# Reviewing a nanobody interface with ClpS

The target was the ATP-dependent Clp protease adapter protein ClpS.

Target sequence: MSESQVKENIRPVLDIEPPRDYKVIYLNDEVTTYEFVIESLLNVFNYDEDDAREKSLEINDEGAGVVAVLPFEIAEQKGVEVLMSARNHGYPLEVKLESN

Starting nanobody, numbered sequentially along the chain: QVQLVESGGGSVQAGGSLRLSCAASGSISSFYVLGWFRQAPGKEREGVAALIRESGGTYYADSVKGRFTVSLDNAKNTVYLQMNSLKPEDTALYYCAAIDKPIIVYSGGSAKVYWGQGTQVTVSA

In silico complex, binder last:
């Protein structure tokens, strides 16, 4: 049997690995302030100020924005941190995780 | 109606230990995250420790890592915070908190956060 094709016949199964990274997504709403969103990006995701402002505008304009792509456990931790901070300030901001 | 009731707070000397308890009036299995927050006078409430119920994953603030341990006892419907090697800067009102649903996109709806009333921890130098 020829050598050249065995490897490629097997490769598609390995390409279907479980997702390792998750998108952290902010969903726009009409109550959460730009200031809160910007501060969360600076403090939780280490954005610089210009990038945080730009991302905040994107979320507002598009209805949602991916703020980070991180391993599941880290994405979950950070998403939960932002969600709880928002609720502590009375904001309905939703933070969701989606496999990348 | 879910209520969270903290207990176990008190005064302790630096280097000491305390264990906080948080009892839930409803089934604790209905929550996605169980955790602890604290608020020192004049500061904002900050996350201390959290446990993701299904996976068993835990999170700790850097300031408490290695000293505090969050755990869950399903049979007693209670989440605990074991606090060792306490420092004066750990002085705060400690709150139990819970999130009722996963934040994965397909879970739908808004996550609700439930807060307890708090239990005071005071650490003397």
């Amino acid at each position: 049997m020829s050598e050249s094709q065995v490897k490629e016949n097997i490769r598609p199964v390995l390409d279907i690995e479980p997702p390792r990274d998750y998108k952290v997504i902010y969903l726009n709403d009409e109550v959460t302030t730009y200031e809160f969103v910007i501060e969360s990006l600076l403090n939780v995701f280490n954005y610089d100020e210009d990038d945080a402002r730009e991302k905040s505008l994107e979320i507002n304009d598009e209805g949602a924005g991916v703020v980070a792509v991180l391993p599941f456990e880290i994405a979950e931790q950070k998403g939960v941190e932002v969600l709880m901070s928002a609720r502590n300030h009375g904001y309905p901001l939703e933070v969701k995780l989606e496999s990348n | 109606q879910v209520q969270l009731v903290e207990s176990g707070g008190g005064s302790v000397q630096a280097g000491g230990s305390l264990r906080l308890s948080c009892a839930a009036s409803g089934s604790i299995s209905s929550f996605y995250v169980l955790g602890w927050f604290r608020q020192a006078p004049g500061k904002e409430r900050e996350g201390v420790a959290a446990l993701i119920r299904e996976s068993g994953g835990t999170y700790y603030a850097d300031s408490v890592k290695g000293r505090f341990t969050v755990s869950l006892d399903n049979a007693k419907n209670t989440v605990y915070l074991q606090m060792n090697s306490l420092k004066p800067e750990d002085t705060a009102l400690y709150y139990c908190a819970a999130i009722d649903k996963p934040i994965i996109v397909y879970s739908g709806g808004s996550a609700k956060v439930y807060w307890g009333q708090g239990t005071q921890v005071t650490v003397s130098a």

All structures here were modeled, and all binding outcomes are predictions drawn from those models rather than measurements.

## CDR3 along the helix and strand

Trial 1 made I99Y/I103V/G108F in CDR3 of the starting design, the first template. Binder I99 had rested on target helix residues L83 and M84, while G108 had no stable contact. Binder I103 had touched target G79 and L97, sharing a backbone hydrogen bond with the latter. The variant was predicted to bind worse and had no reliable pose. Tyrosine may have crowded the helix, or valine fallen short, but the changes were not separated.

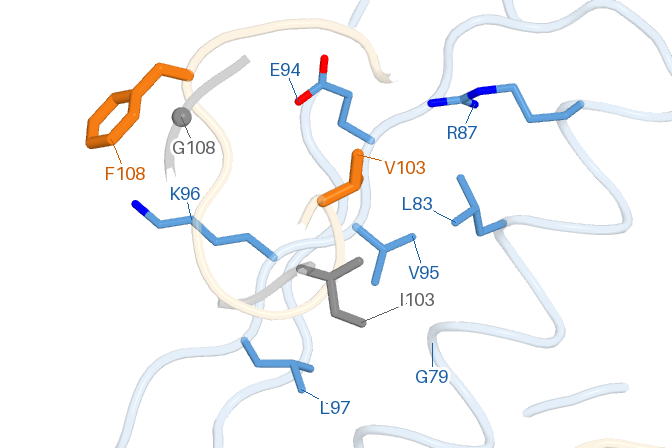
I103V and G108F near target G79, L83 and L97, with old side chains gray, new ones orange and target residues blue. Throughout, dashed lines are the polar contacts of just the one model drawn; the text counts only contacts that most of the models share.

Trial 2 tested V113H alone, where the binder's valine had lain against target R87. It was predicted to bind worse, with no dependable placement. A small hydrocarbon can sit along an arginine's aliphatic stem, and the larger, polar histidine probably suited that spot less well.

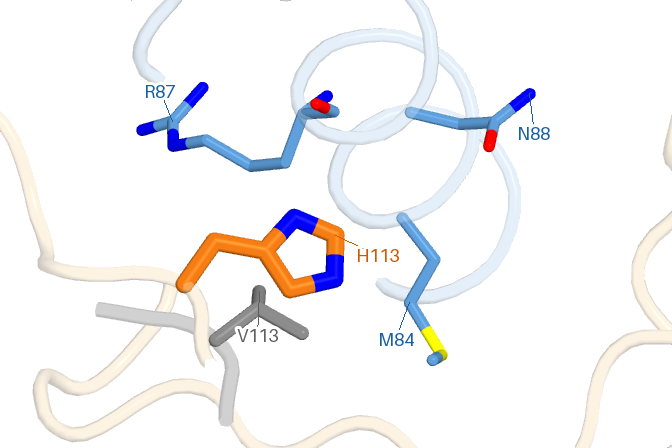
V113H beside target M84, R87 and N88.

In trial 3, I99T replaced the binder isoleucine on target L83 and M84. The models predicted worse binding and settled on no clear pose. Threonine keeps the branching but is shorter and carries a hydroxyl, which suggests that this nonpolar patch needed hydrocarbon cover.

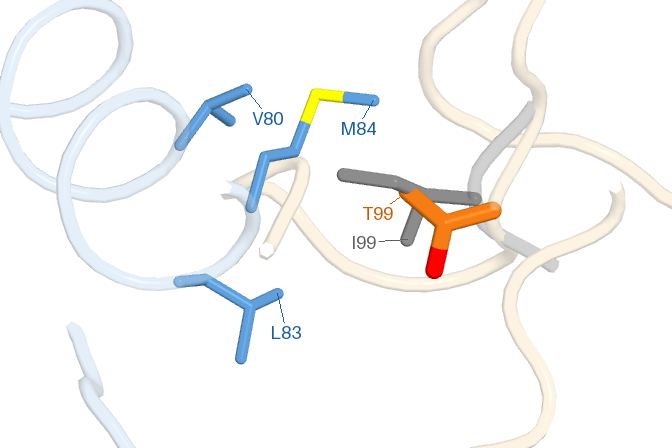
I99T laid onto the template's pose, near target V80, L83 and M84.

Trial 4 combined I103T/V105S/S110G. Binder I103 and V105 had both formed backbone hydrogen bonds with target L97, V105 had also touched K96 and E98, and S110 had hydrogen-bonded to target E94. This design was predicted to bind worse, and its pose was uncertain. Smaller polar side chains may have sheltered the backbone pairing poorly, and glycine also removed the hydroxyl at 110.

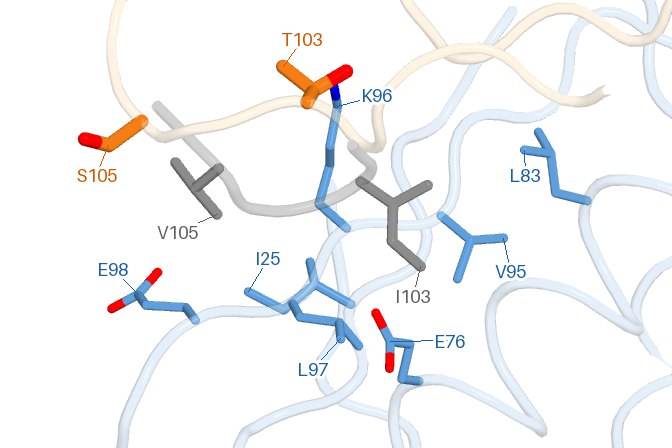
I103T and V105S laid onto the template's pose, near target V95, K96, L97 and E98.

## The helical face and the CDR3 loop

Trial 5 introduced Y32N/Y59Q/I99S/S110R. In CDR1, Y32 had hydrogen-bonded to target E76 and lain across E76 and V80; in CDR2, Y59 had touched target Q77. Binder I99 and S110 had met target L83/M84 and E94, respectively. Binding was predicted to be worse, and no trustworthy pose emerged. Giving up two aromatic rings and an isoleucine plausibly removed too much nonpolar surface.

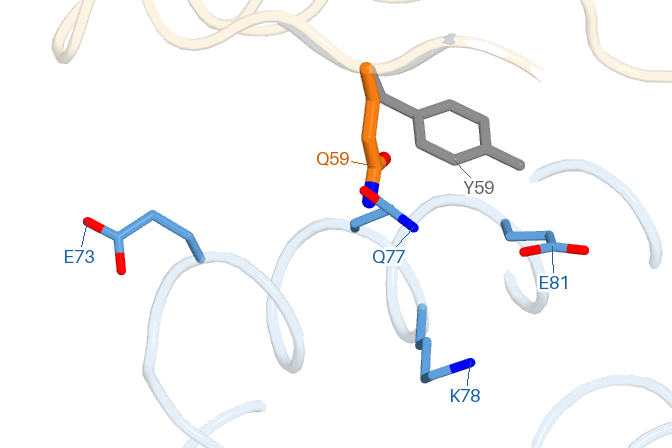
Y59Q laid onto the template's pose, near target E73, Q77, K78 and E81.

Trial 6 made Y32H/I104V/V105I/A111W. Binder Y32 had engaged target E76 and V80, I104 had leaned on F72, V105 had lined the strand, and A111 had only grazed L83, R87 and E94. The combination was predicted to bind worse and could not be placed reliably. Tryptophan may have been too large for the alanine's space, though any of the other changes could have contributed.

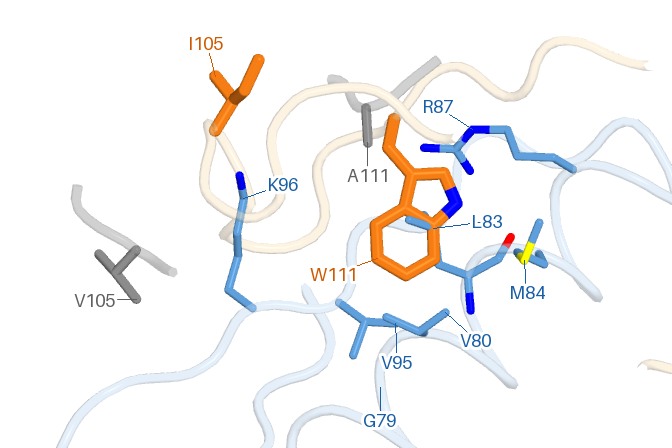
A111W and V105I laid onto the template's pose, near target L83, R87, V95 and K96.

Trial 7 tested G57S/I99L/I104L/S110P. Binder G57 had made no lasting contact, while I99 had touched target L83 and M84, I104 had touched F72, and S110 had hydrogen-bonded to E94. The variant was predicted to bind better and became the template. L99 kept target L83, L104 now met Y22 and L97, P110 only brushed E94, and S57 stayed clear. Binder A111 gained a backbone hydrogen bond to target E94, while G109 lost one to K96. The leucines preserved nonpolar character in a different shape and proline may have steadied the loop, but no change could be credited alone.

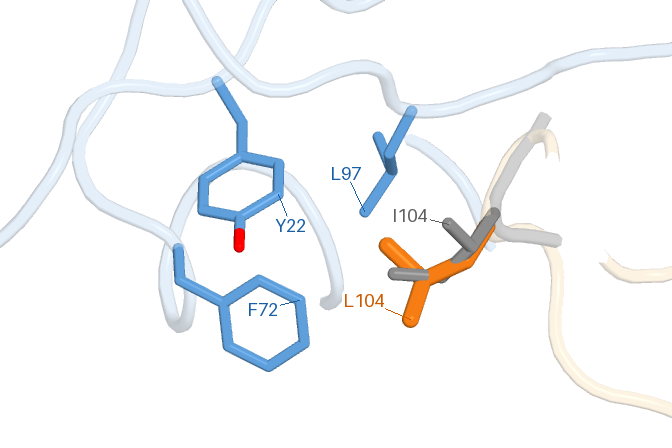
I104L with target Y22, F72 and L97.

In trial 8, Y32G/V33W/Y59L altered binder residues that had contacted target E76/V80, V80/M84 and Q77, respectively. The result was predicted to bind far worse, without a credible pose. Glycine removed the ring and hydroxyl at 32, and a neighboring tryptophan was probably a poor substitute against the helix.

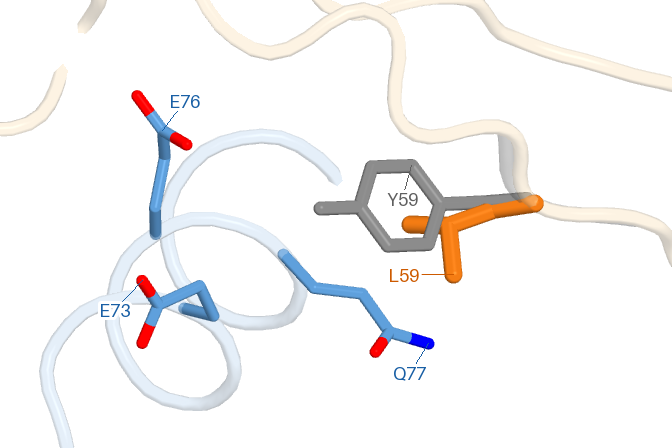
Y59L laid onto the template's pose, near target E73, E76 and Q77.

Trial 9 combined I103P/V105R/S107T/P110S. Binder I103 had touched target G79, V80 and L97, and V105 had touched E98, both pairing with the L97 backbone. Binder S107 had made a backbone hydrogen bond to target K96, and P110 had skimmed E94. Far worse binding was predicted, with the pose unresolved. Proline lacks an amide hydrogen and restricts the backbone, so it may have disrupted the strand pairing.

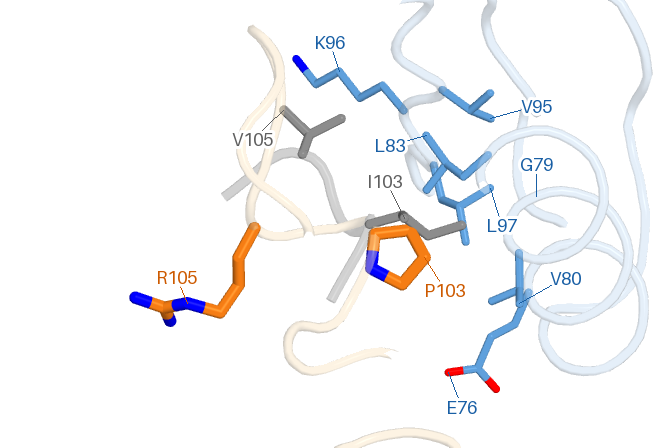
I103P and V105R near target G79, V80, K96 and L97.

Trial 10 made L104V/G109R/A111K. Binder L104 had rested on target Y22 and L97, and G109 had grazed K96. Binder A111 had touched target L83 and made backbone hydrogen bonds to R87 and E94. This variant was predicted to bind far worse and had no convincing pose. Long cationic side chains near target R87 and K96 could have brought crowding and repulsion, while valine shortened the reach at 104.

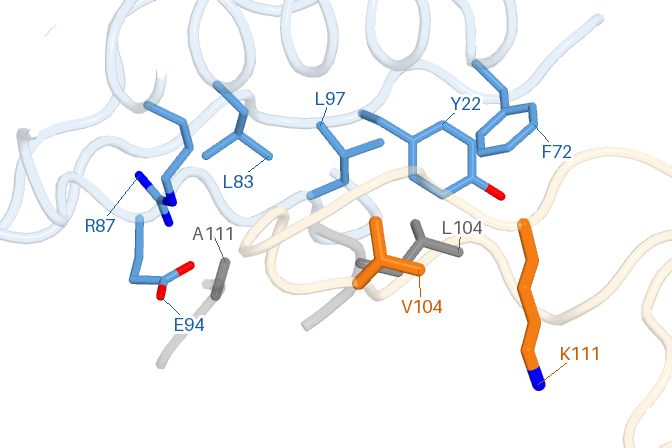
L104V and A111K near target Y22, L83, R87, E94 and L97.

Trial 11 introduced L99R/I103S/S107T, at binder positions that had met target L83, G79/V80/L97 and K96, respectively. It was predicted to bind much worse, and the models gave no firm placement. Charge at 99 and a small hydroxyl at 103 likely matched the hydrophobic surface between helix and strand poorly.

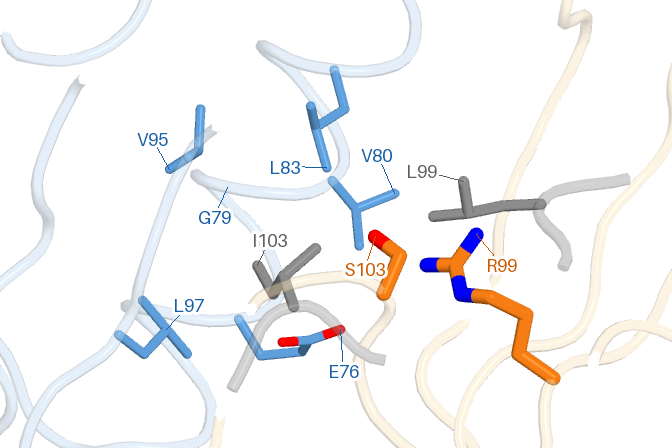
I103S and L99R near target G79, V80, L83, V95 and L97.

Trial 12 tested Y32K alone, replacing the binder tyrosine that had covered target E76 and V80 and hydrogen-bonded to E76. The change was predicted to make binding far worse, and no reliable pose remained. Although lysine could in principle pair with glutamate, charge apparently could not replace a broad ring with a positioned hydroxyl. That reading also fit the earlier designs with asparagine, histidine or glycine here.

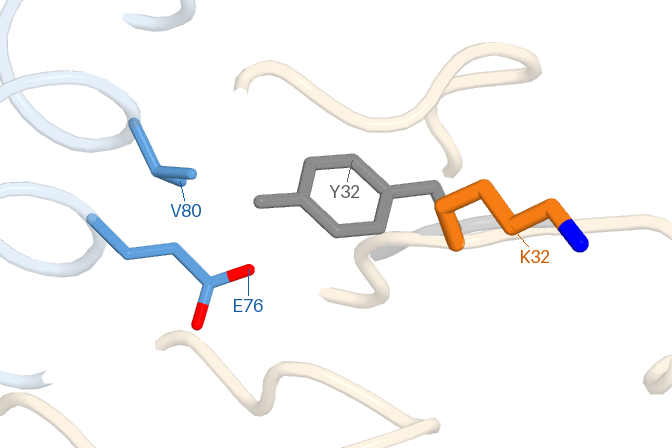
Y32K beside target E76 and V80.

## The strand edge and neighboring loops

Trial 13 made L104E/V105K/P110I. Binder L104 had touched target Y22 and L97, V105 had paired with L97 and touched E98, and P110 had brushed E94. The design was predicted to bind worse. E104 lay on target F72 but close to the like-charged E76, K105 held no stable contact, and I110 only grazed R87, P92 and E94. Repulsion and the lost backbone pairing at 105 were both plausible causes.

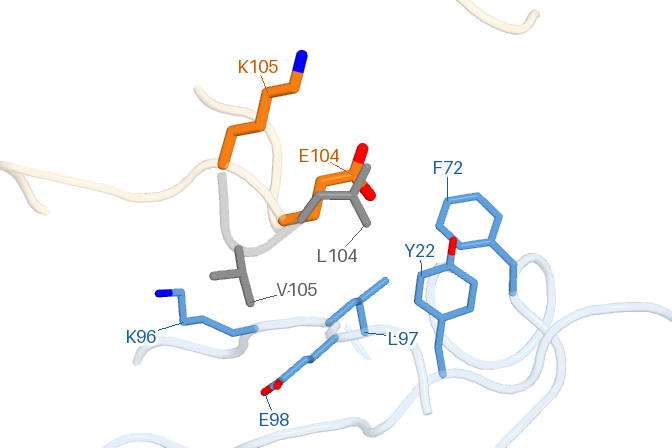
L104E and V105K near target Y22, F72, K96, L97 and E98.

Trial 14 combined V33A/T58L/V105R/P110S. Binder V33 had rested on target V80 and M84, T58 had no regular partner, V105 had met L97 and E98, and P110 had skimmed E94. Here the prediction was worse binding. Yet R105 kept the L97 backbone bond, touched K96 and formed a salt bridge with target E98, while S110 hydrogen-bonded to E94. Binder S55 gained a hydrogen bond to target E76, and Y59 reached E81. A33 only lightly touched target V80 and M84, as L58 did Q77. The contacts did not readily explain the result, though exposed polar bonds often gain little because they compete with water.

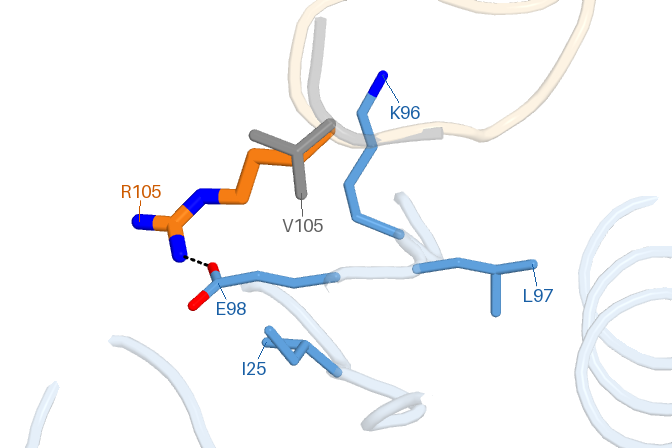
V105R with target I25, K96, L97 and E98.

Trial 15 tested P102S, at a CDR3 position with no stable target contact. This variant was predicted to bind far better and became the template. The serine made no stable contact either, so contacts did not account for the gain. Removing proline's constraint may have let the adjacent binder residues 103 to 105 settle more comfortably against the target strand.

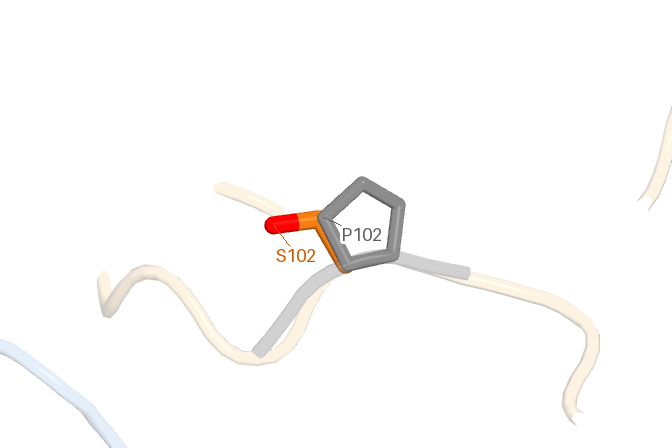
P102S, with no target residue close enough to be drawn.

Trial 16 introduced V33A/E54R/I103L. Binder V33 had touched target V80 and M84, E54 had no steady partner, and I103 had touched G79, V80 and L97. Better binding was predicted, and this became the template. L103 kept those contacts and the L97 backbone bond while also reaching target L83 and V95. A33 only brushed V80, and R54 stayed clear. Binder I52 gained target Q77 and V80, Y59 gained E81, and framework E44 lost a hydrogen bond to target H89. Leucine may have filled the space between helix and strand more fully, and arginine may have suited the acidic target, but neither was tested alone.

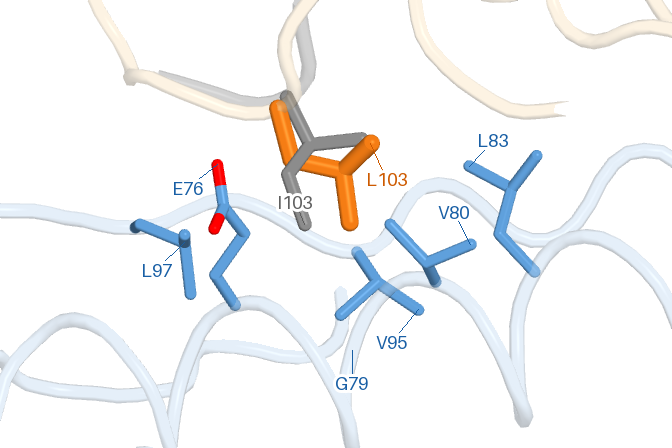
I103L among target G79, V80, L83, V95 and L97.

## CDR2 against the helix

In trial 17, I52V shortened a binder side chain that had lain on target E76, Q77 and V80. It was predicted to bind about as well as the template, which stayed in place. Valine kept E76 and V80 but lost Q77, suggesting that this last contact contributed little.

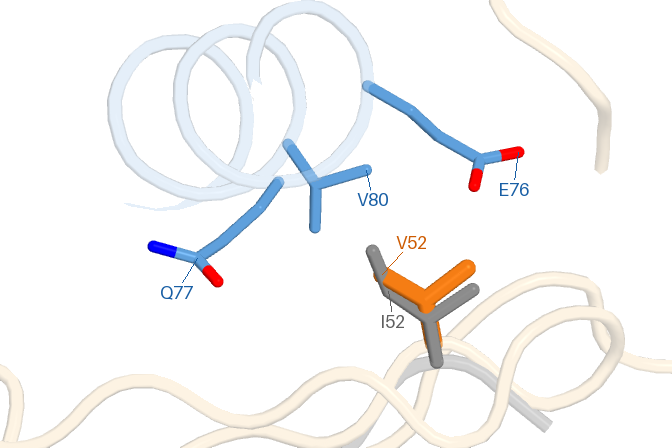
I52V with target E76, Q77 and V80.

Trial 18 made S55T, where the binder's serine had only skimmed target E73 and E76. Predicted binding was essentially unchanged, and the template was kept. Threonine grazed the same residues, so its extra methyl group probably found little to cover.

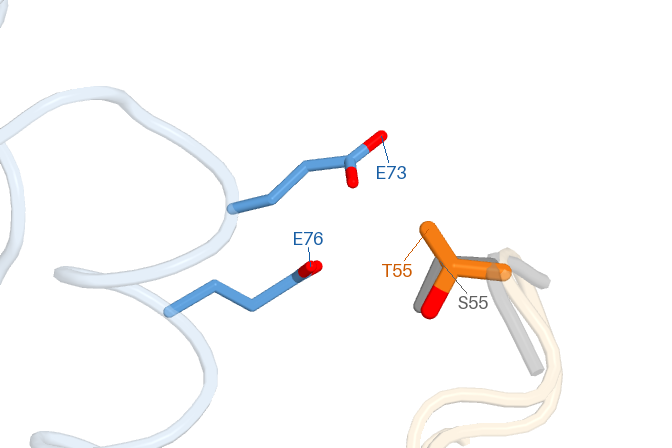
S55T beside target E73 and E76.

## The interface as a whole

The best design came from trial 16 and carried V33A/E54R/G57S/I99L/P102S/I103L/I104L/S110P. It had a confidently modeled interface and was predicted to bind far better than the starting nanobody.

Final sequence: QVQLVESGGGSVQAGGSLRLSCAASGSISSFYALGWFRQAPGKEREGVAALIRRSGSTYYADSVKGRFTVSLDNAKNTVYLQMNSLKPEDTALYYCAALDKSLLVYSGGPAKVYWGQGTQVTVSA

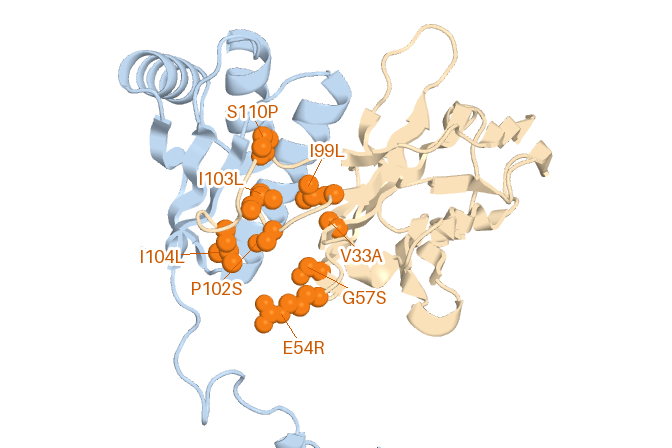
The final complex, with the target pale blue, the binder pale orange and side chains that differ from the start as orange spheres.

The predictions favored a nonpolar CDR3 spanning the target's helix and strand. Binder L99 covered target V80 and L83, L103 reached from the helix to V95 and L97, and L104 met Y22. Binder residues 103 and 105 paired with the L97 backbone, with valine preferred at 105. Small side chains suited the region around target R87: A111 made backbone bonds to R87 and E94, and V113 lay on M84 and R87. Serine was strongly favored over proline at binder position 102, despite making no steady contact.

On the helix, the predictions favored tyrosine at binder position 32, against target E76 and V80. Binder I52 and Y59 extended that face to Q77 and E81, with valine tolerated at 52. Framework F37, R45 and W115 gathered around target N88, but were never varied.

The clearest changes to avoid, each tested alone, were lysine at binder position 32, threonine at 99 and histidine at 113. Combined changes also argued, less directly, against small or polar residues and proline at 103, acid at 104, and bulk at 111. Overall, the predictions favored fitted hydrophobic contact and intact backbone pairing over added charge pairs.